Engineer: The target is a bacterial DUF1428 domain-containing protein, with this sequence: MPYFDFYLVPVPIENKTAYEELAYISAQVLREYGAVRVVQCWLDPIGSGASTYHASEVRLDAGQYPTFLQVAGAREGETAVLSFVEWPDKAIRDAGMTKVTDDPRMQFQNWHPASTVAASLPAVSPPC

The starting nanobody, numbered sequentially along its chain, is: EVQLVESGGGLVQAGGSLRLSCVASGITEDLLAMAWYRQPPGNERDWVATILVDILQYADSVKGRFTVSRDNAKNTLYLQMNSLEPEDTATYYCWDRRRNIWGQGTLVTVSS

A model of the two together, with the target as the first chain:
Amino acid sequence: MPYFDFYLVPVPIENKTAYEELAYISAQVLREYGAVRVVQCWLDPIGSGASTYHASEVRLDAGQYPTFLQVAGAREGETAVLSFVEWPDKAIRDAGMTKVTDDPRMQFQNWHPASTVAASLPAVSPPC
Amino acid sequence: EVQLVESGGGLVQAGGSLRLSCVASGITEDLLAMAWYRQPPGNERDWVATILVDILQYADSVKGRFTVSRDNAKNTLYLQMNSLEPEDTATYYCWDRRRNIWGQGTLVTVSS
Repeated sequence: MPYFDFYLVPVPIENKTAYEELAYISAQVLREYGAVRVVQCWLDPIGSGASTYHASEVRLDAGQYPTFLQVAGAREGETAVLSFVEWPDKAIRDAGMTKVTDDPRMQFQNWHPASTVAASLPAVSPPC
Repeated sequence: EVQLVESGGGLVQAGGSLRLSCVASGITEDLLAMAWYRQPPGNERDWVATILVDILQYADSVKGRFTVSRDNAKNTLYLQMNSLEPEDTATYYCWDRRRNIWGQGTLVTVSS
């Protein structure tokens, strides 16, 4: 059963280009250790209004929804990345992540986002 | 084939300066994610400096003395080493993180 890791990572806007290079290298390493798919998305800071994706009969008033920036713990001057990592199963994910975290390419000196949120979730059934 | 070649090492007196070069061949893209490491005699390889796009990072032991820079037109990474101390004696390696390749190293010896 597919297993997914999700990351919601605040990134200072001035660091976007550097983060893109980190993300490229990280995806390469993850795939080498058995990840099936790696998807990384910049948050659209303007975004679409709640009226475009909440059902009209249960929609809250403007401003009553938390923003993804708030959920990411982003500070002023930051945006966020939402990342998905798909693994064939949890056992392969756990073995692969042990290797990923020890790989020299993943050792980004003094660049450990303190507000990074990561969650490991089994895939919803049926397949996503 | 992609290769990294370090040069500029040698014998220097304490307090002196050296500039190391790392020339990349077989690469047509910019050198975006590069690092310098050093291996003192009989010891493990230690991180010295990183250049990631426009972000520069240094080990505490070299901050204020060493400067990393890049010339993409020449496919070359530099390490300017000033105020050298005997503890800086090591073989210095450059590393292309994206391609996971290392150079052969260049020896720096700092005499007192």

Analyst: All structures and binding outcomes here are computed predictions, with no measured affinities behind them.

Engineer: What does L52P/V53A/Y58T do? In the binder's CDR2, Leu52 and Val53 rest against target Ala18 and Glu21, Val53 also meets Thr17, and Tyr58 grazes Asn110.

Analyst: It is a much poorer predicted binder, with no reliable placement on the target. Shortening these side chains probably removes packing against the target helix, and proline may distort the loop.

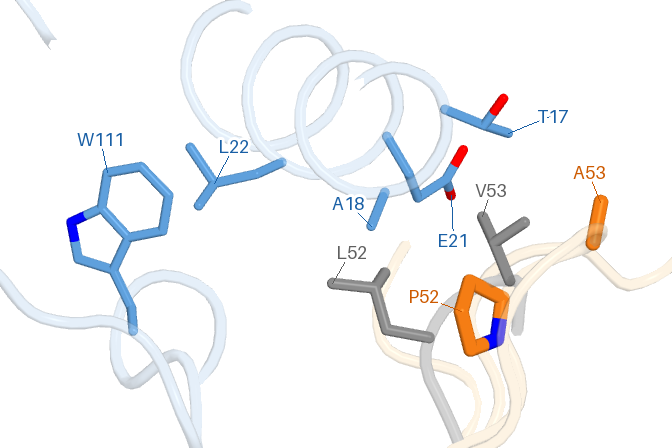
L52P and V53A near target Thr17, Ala18 and Glu21, with old side chains gray, new ones orange and target residues blue. Dashes in these pictures mark polar contacts in a single prediction; the text follows the consensus of the predictions, so the two can differ.

Engineer: And T50M/R98V/N100Y? Thr50 in CDR2 brushes target Gln109. In CDR3, Asn100 meets target Arg105, while Arg98 salt-bridges target Glu21, lies against Tyr24 and Ile25, and hydrogen-bonds to Gln28 through its backbone.

Analyst: A large predicted loss, and the binding position is uncertain. Valine cannot pair with the negative charge of Glu21, a plausible cause, though the other swaps may contribute.

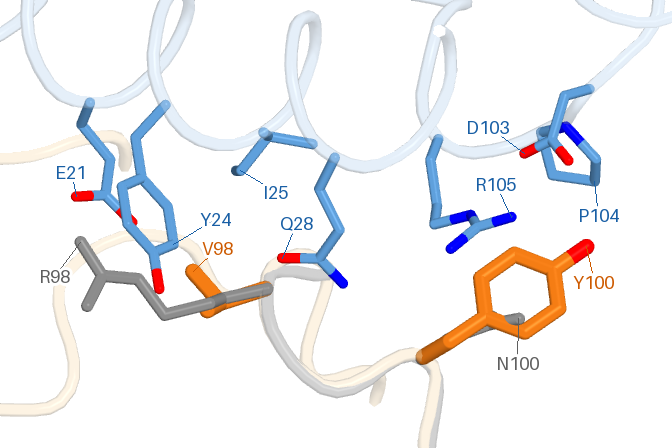
R98V and N100Y, overlaid on the earlier pose, near target Glu21 and Arg105.

Engineer: What about Q57K/R97I/R98H? Binder Gln57 hydrogen-bonds to the backbone of target Gln109, and Arg98 pairs with Glu21. Binder Arg97 touches target Ile25, Arg105 and Phe108 and hydrogen-bonds to the backbone of Pro104, Arg105 and Gln107.

Analyst: That is a poorer predicted binder. Ile97 keeps the packing but cannot make those hydrogen bonds, Lys57 trades its bond for contact with target Trp111, and His98 offers Glu21 a hydrogen bond instead of a salt bridge. The combined polar losses likely explain it.

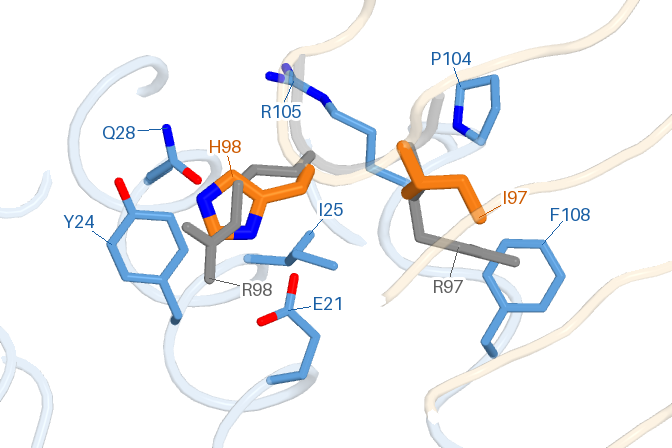
R97I and R98H near target Glu21, Ile25, Arg105 and Phe108.

Engineer: How does L32Y/T50I/R98F fare? Leu32 in CDR1 touches target Glu21, Arg98's partner, and Thr50 skims target Gln109.

Analyst: Predicted binding falls sharply, and no dependable complex emerges. Aromatic rings may crowd Glu21 while leaving its charge unpaired.

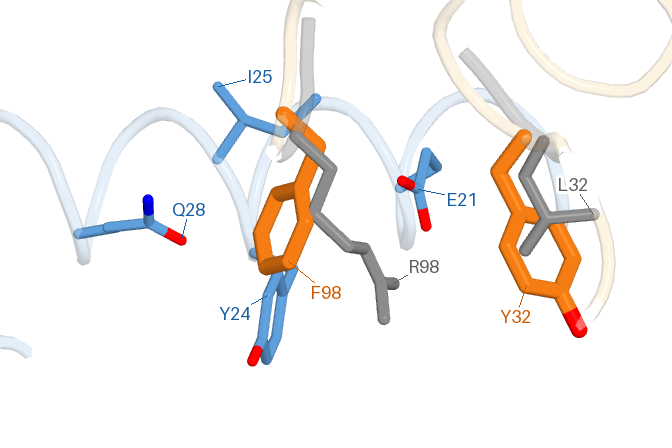
R98F and L32Y, overlaid on the earlier pose, near target Glu21 and Tyr24.

Engineer: Take A33L/L52F/I55P. Ala33 in CDR1 touches target Glu21, Leu52 meets Ala18 and Glu21, and Ile55 in CDR2 contacts target Asn15, Ala18 and Trp111.

Analyst: The predicted loss is large, with the docking unresolved. Extra bulk at 33 and 52 could hold the binder off the helix, and proline could bend CDR2.

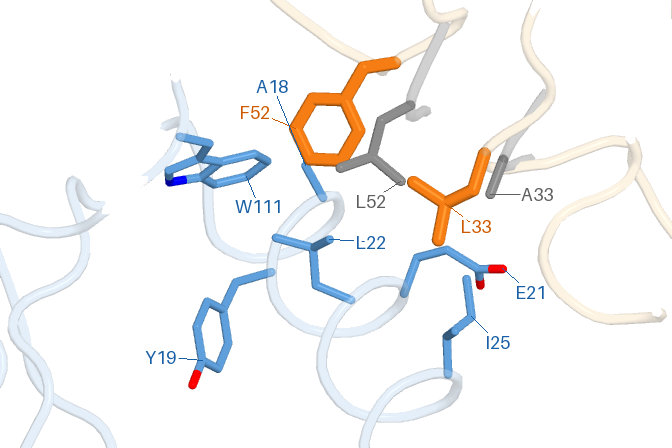
L52F and A33L, overlaid on the earlier pose, near target Ala18, Glu21 and Ile25.

Engineer: What happens with L32R/L52M/R97Q? Both leucines touch target Glu21, and Arg97 bonds to the target backbone around Arg105.

Analyst: Predicted binding is about unchanged, so the starting design remains the current lead. Arg32 adds a salt bridge to Glu21, and flexible Met52 reaches target Leu22 and Phe108. Gln97 still touches Ile25 but hydrogen-bonds only to Arg105's backbone. Gains and losses may cancel.

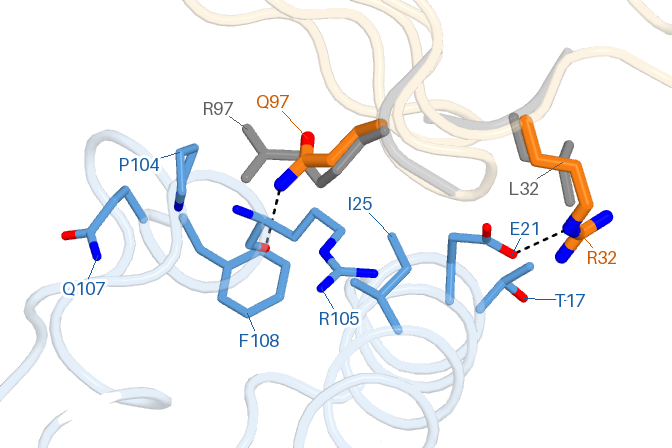
R97Q and L32R near target Glu21, Ile25 and Arg105.

Engineer: And L52D/W95E/R98M? Trp95 in CDR3 lies against target Pro104 and Arg105, while Leu52 and Arg98 both contact Glu21.

Analyst: This variant is a far poorer predicted binder and finds no convincing position. Aspartate probably repels Glu21 just as its positive partner disappears, and glutamate lacks a ring to cover Pro104.

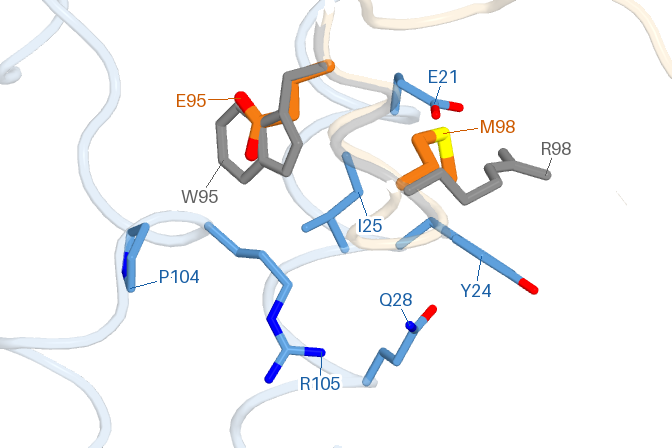
R98M and W95E, overlaid on the earlier pose, near target Glu21, Pro104 and Arg105.

Engineer: What of A33T/Q57G/W95D? Ala33 adjoins target Glu21, Gln57 bonds to Gln109, and Trp95 covers Pro104 and Arg105.

Analyst: It brings a steep predicted loss, without a trustworthy structure. An acid at 95 might seem to suit Arg105, but both acidic swaps appear in losing variants, so nonpolar surface may matter more. Glycine also removes the side chain at 57.

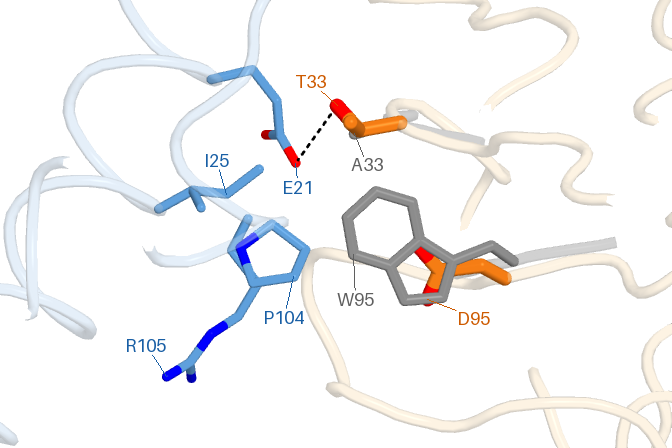
A33T and W95D near target Glu21, Pro104 and Arg105.

Engineer: How about A33L/V53L/Y58R? Ala33 and Val53 both meet target Glu21, Val53 also touches Thr17 and Ala18, and Tyr58 brushes Asn110.

Analyst: The variant is a much poorer predicted binder, its placement unclear. The leucines may be too large for such close approach to the helix.

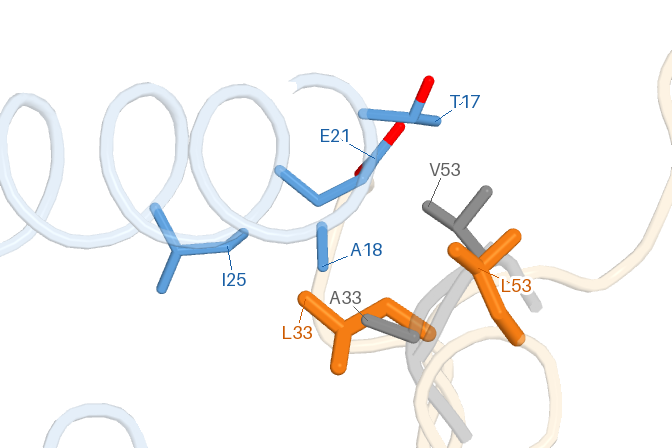
V53L and A33L near target Thr17, Ala18 and Glu21.

Engineer: And A33V/V53R/Y58R, replacing the same residues beside that target helix and Asn110?

Analyst: Predicted binding drops heavily, again without a credible complex. Positive charge near Glu21 does not seem sufficient in itself. Crowding is possible, but the Y58R shared with the previous variant could also be responsible.

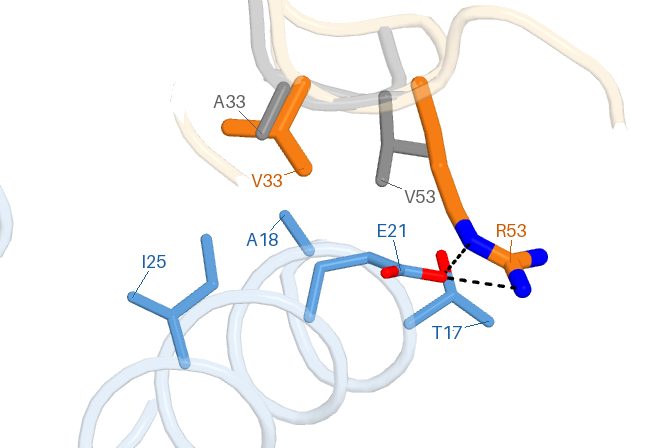
V53R and A33V near target Thr17, Ala18 and Glu21.

Engineer: What does L52V/V53R/R97L give? Leu52 and Val53 sit on target Ala18 and Glu21, and Arg97 bonds to the backbone around Arg105.

Analyst: A predicted loss. Val52 also reaches target Leu22, Phe108 and Trp111, but Arg53 loses Glu21, and Leu97 only skims Ile25 and Arg105. As with isoleucine, the absence of a hydrogen-bonding side chain at 97 is a likely cost.

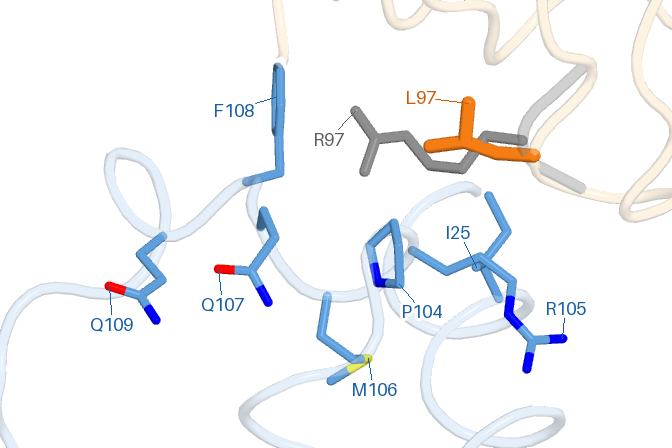
R97L near target Ile25, Arg105 and Phe108.

Engineer: Consider Y58F/W95F/R97H. Tyr58 grazes target Asn110, Trp95 covers Pro104 and Arg105, and Arg97 bonds to the nearby target backbone.

Analyst: This is a better predicted binder and becomes the current lead. Phe58 and Phe95 keep their predecessors' contacts, while His97 bonds to Arg105's backbone and rests against target Phe108. Binder Leu52 now meets Phe108 too, although Gln57 loses its hydrogen bond and Ala33 eases away from Glu21. Smaller side chains at 95 and 97 may seat better, but no swap can be credited alone.

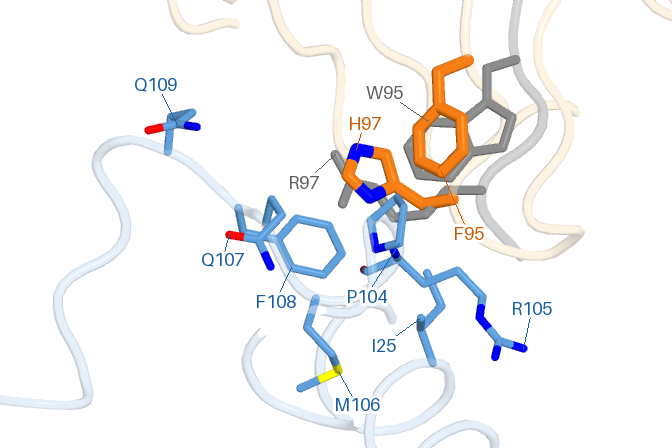
R97H and W95F near target Pro104, Arg105 and Phe108.

Engineer: From that lead, what about A33V/V53I/I55N? Ala33 now just brushes target Glu21 and Ile25, Val53 meets Thr17, Ala18 and Glu21, and Ile55 touches Ala18 and Trp111.

Analyst: The predicted loss is large. Val33 presses closer to Glu21 and Ile25, and Ile53 keeps valine's contacts, but Asn55 loses Ala18. Binder Leu32 parts from Glu21, and Leu52 from Leu22 and Phe108. Added bulk may displace these neighbours, and polar asparagine may suit the nonpolar patch poorly.

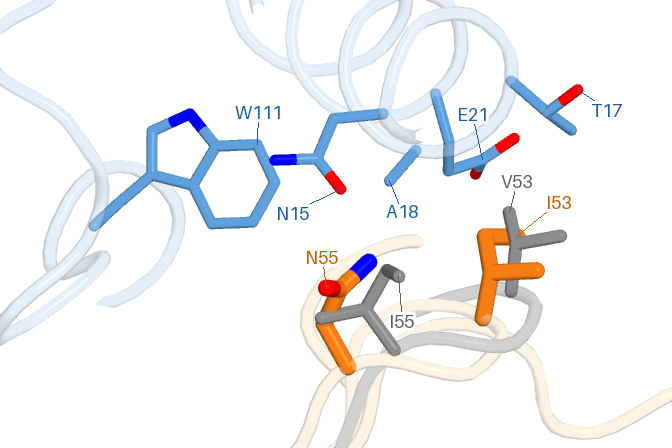
V53I and I55N near target Thr17, Ala18, Glu21 and Trp111.

Engineer: And L32I/L52E/N100Y? Leu32 touches target Glu21, and Asn100 meets Arg105. Leu52 now lies among target Ala18, Glu21, Leu22, Phe108 and Trp111.

Analyst: It is a far poorer predicted binder, with no secure docking. Glutamate would put a negative charge in a mostly hydrophobic site beside Glu21, the likeliest problem, though N100Y also appeared in an earlier large loss.

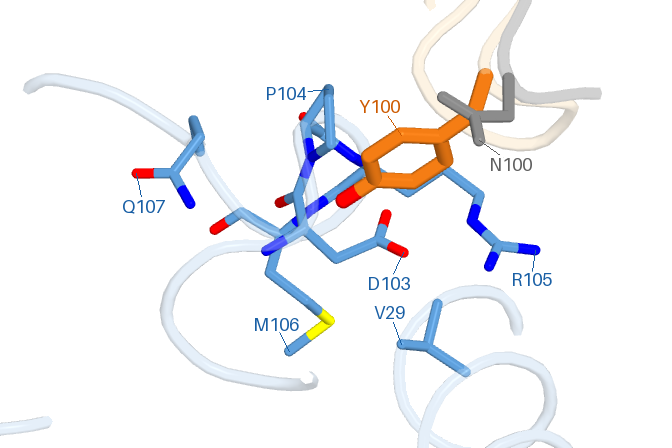
N100Y, overlaid on the earlier pose, near target Asp103, Pro104 and Arg105.

Engineer: How does L32Q/I55L/F58Y do? Leu32 contacts target Glu21, Ile55 meets Ala18 and Trp111, and Phe58 skims Asn110.

Analyst: It gives a predicted gain and becomes the current lead, keeping Phe95 and His97 while restoring Tyr58. Gln32 still touches Glu21, and Leu55 extends to target Asn15. Binder Gln57 regains its bond to Gln109's backbone, though Leu52 loses Leu22. Polar glutamine may suit the acidic neighbour, and leucine's shape may fit better, but their effects cannot be separated.

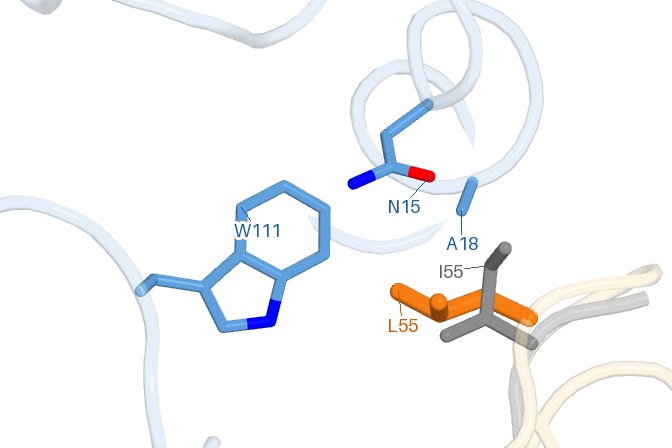
I55L near target Asn15, Ala18 and Trp111.

Engineer: What about L52W/L55F/R98F? Both leucines touch target Ala18 and Trp111, and Arg98 pairs with Glu21 while lying against Tyr24 and Ile25.

Analyst: A large predicted loss follows, with the arrangement left uncertain. The rings may overfill the space available to CDR2, and Phe98 cannot form the salt bridge.

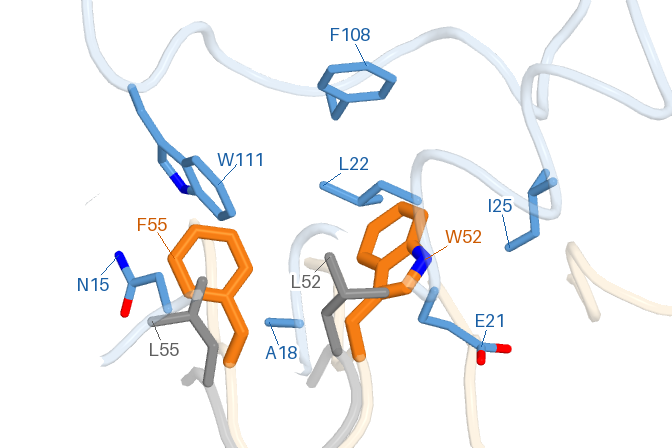
L52W and L55F near target Ala18, Phe108 and Trp111.

Engineer: And L52W/F95M/R98Y? Leu52 and Arg98 contact target Glu21, and Phe95 covers Pro104 and Arg105.

Analyst: This variant is a much poorer predicted binder, lacking a reliable fit. It repeats tryptophan at 52 and an uncharged ring at 98, so it says little about methionine at 95.

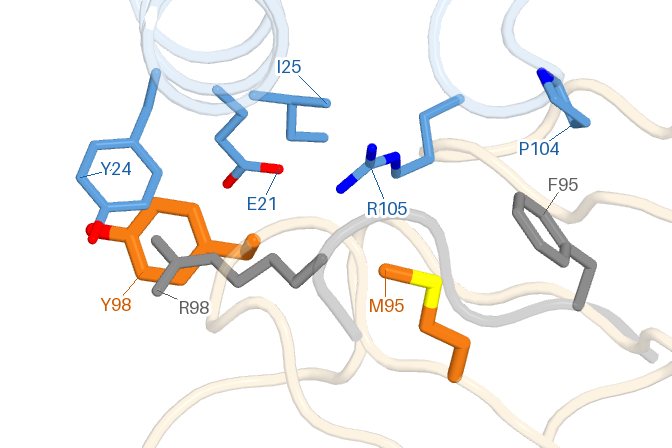
R98Y and F95M, overlaid on the earlier pose, near target Glu21, Pro104 and Arg105.

Engineer: What happens with A33M/V53I/R98H? Ala33 grazes target Glu21 and Ile25, Val53 meets Thr17, Ala18 and Glu21, and Arg98 holds the salt bridge.

Analyst: Predicted binding falls a long way. Met33 reaches Ile25 and target Phe108, while binder Leu52 and His97 both lose Phe108, suggesting that methionine intrudes on their space. Ile53 loses Ala18, and His98 loses Ile25 and exchanges the salt bridge for a hydrogen bond.

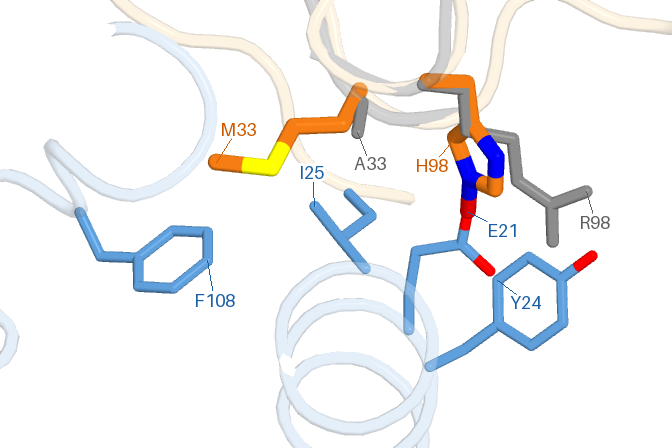
R98H and A33M near target Glu21, Ile25 and Phe108.

Engineer: Which design comes out best overall?

Analyst: The one carrying L32Q/I55L/W95F/R97H, a far better predicted binder than the start, with a confidently modelled interface: EVQLVESGGGLVQAGGSLRLSCVASGITEDLQAMAWYRQPPGNERDWVATILVDLLQYADSVKGRFTVSRDNAKNTLYLQMNSLEPEDTATYYCFDHRRNIWGQGTLVTVSS

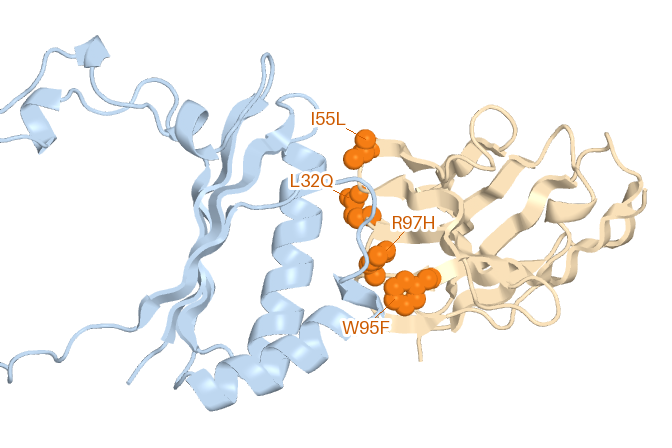
The final complex, with the target pale blue, the binder pale orange and side chains that differ from the start as orange spheres.

Engineer: So what does this target want from a binder?

Analyst: The predictions favor arginine at binder position 98, pairing with target Glu21 and lying against Tyr24 and Ile25. In CDR2 they favor moderate aliphatic side chains: Leu52 against target Ala18, Phe108 and Trp111, Val53 on the helix, and Leu55 beside Ala18 and Trp111. In CDR3 they favor an aromatic at 95 over target Pro104 and Arg105, and a compact hydrogen-bonding residue such as histidine at 97. Supporting contacts come from binder Gln32 at Glu21, Asn100 at Arg105, and Gln57 and framework Trp47 at Gln109.

They disfavor replacing Arg98, enlarging Ala33, acids or large rings at 52, acids at 95, purely aliphatic side chains at 97, and proline at 52 or 55. Because swaps always come in groups, these preferences are inferences from recurring patterns.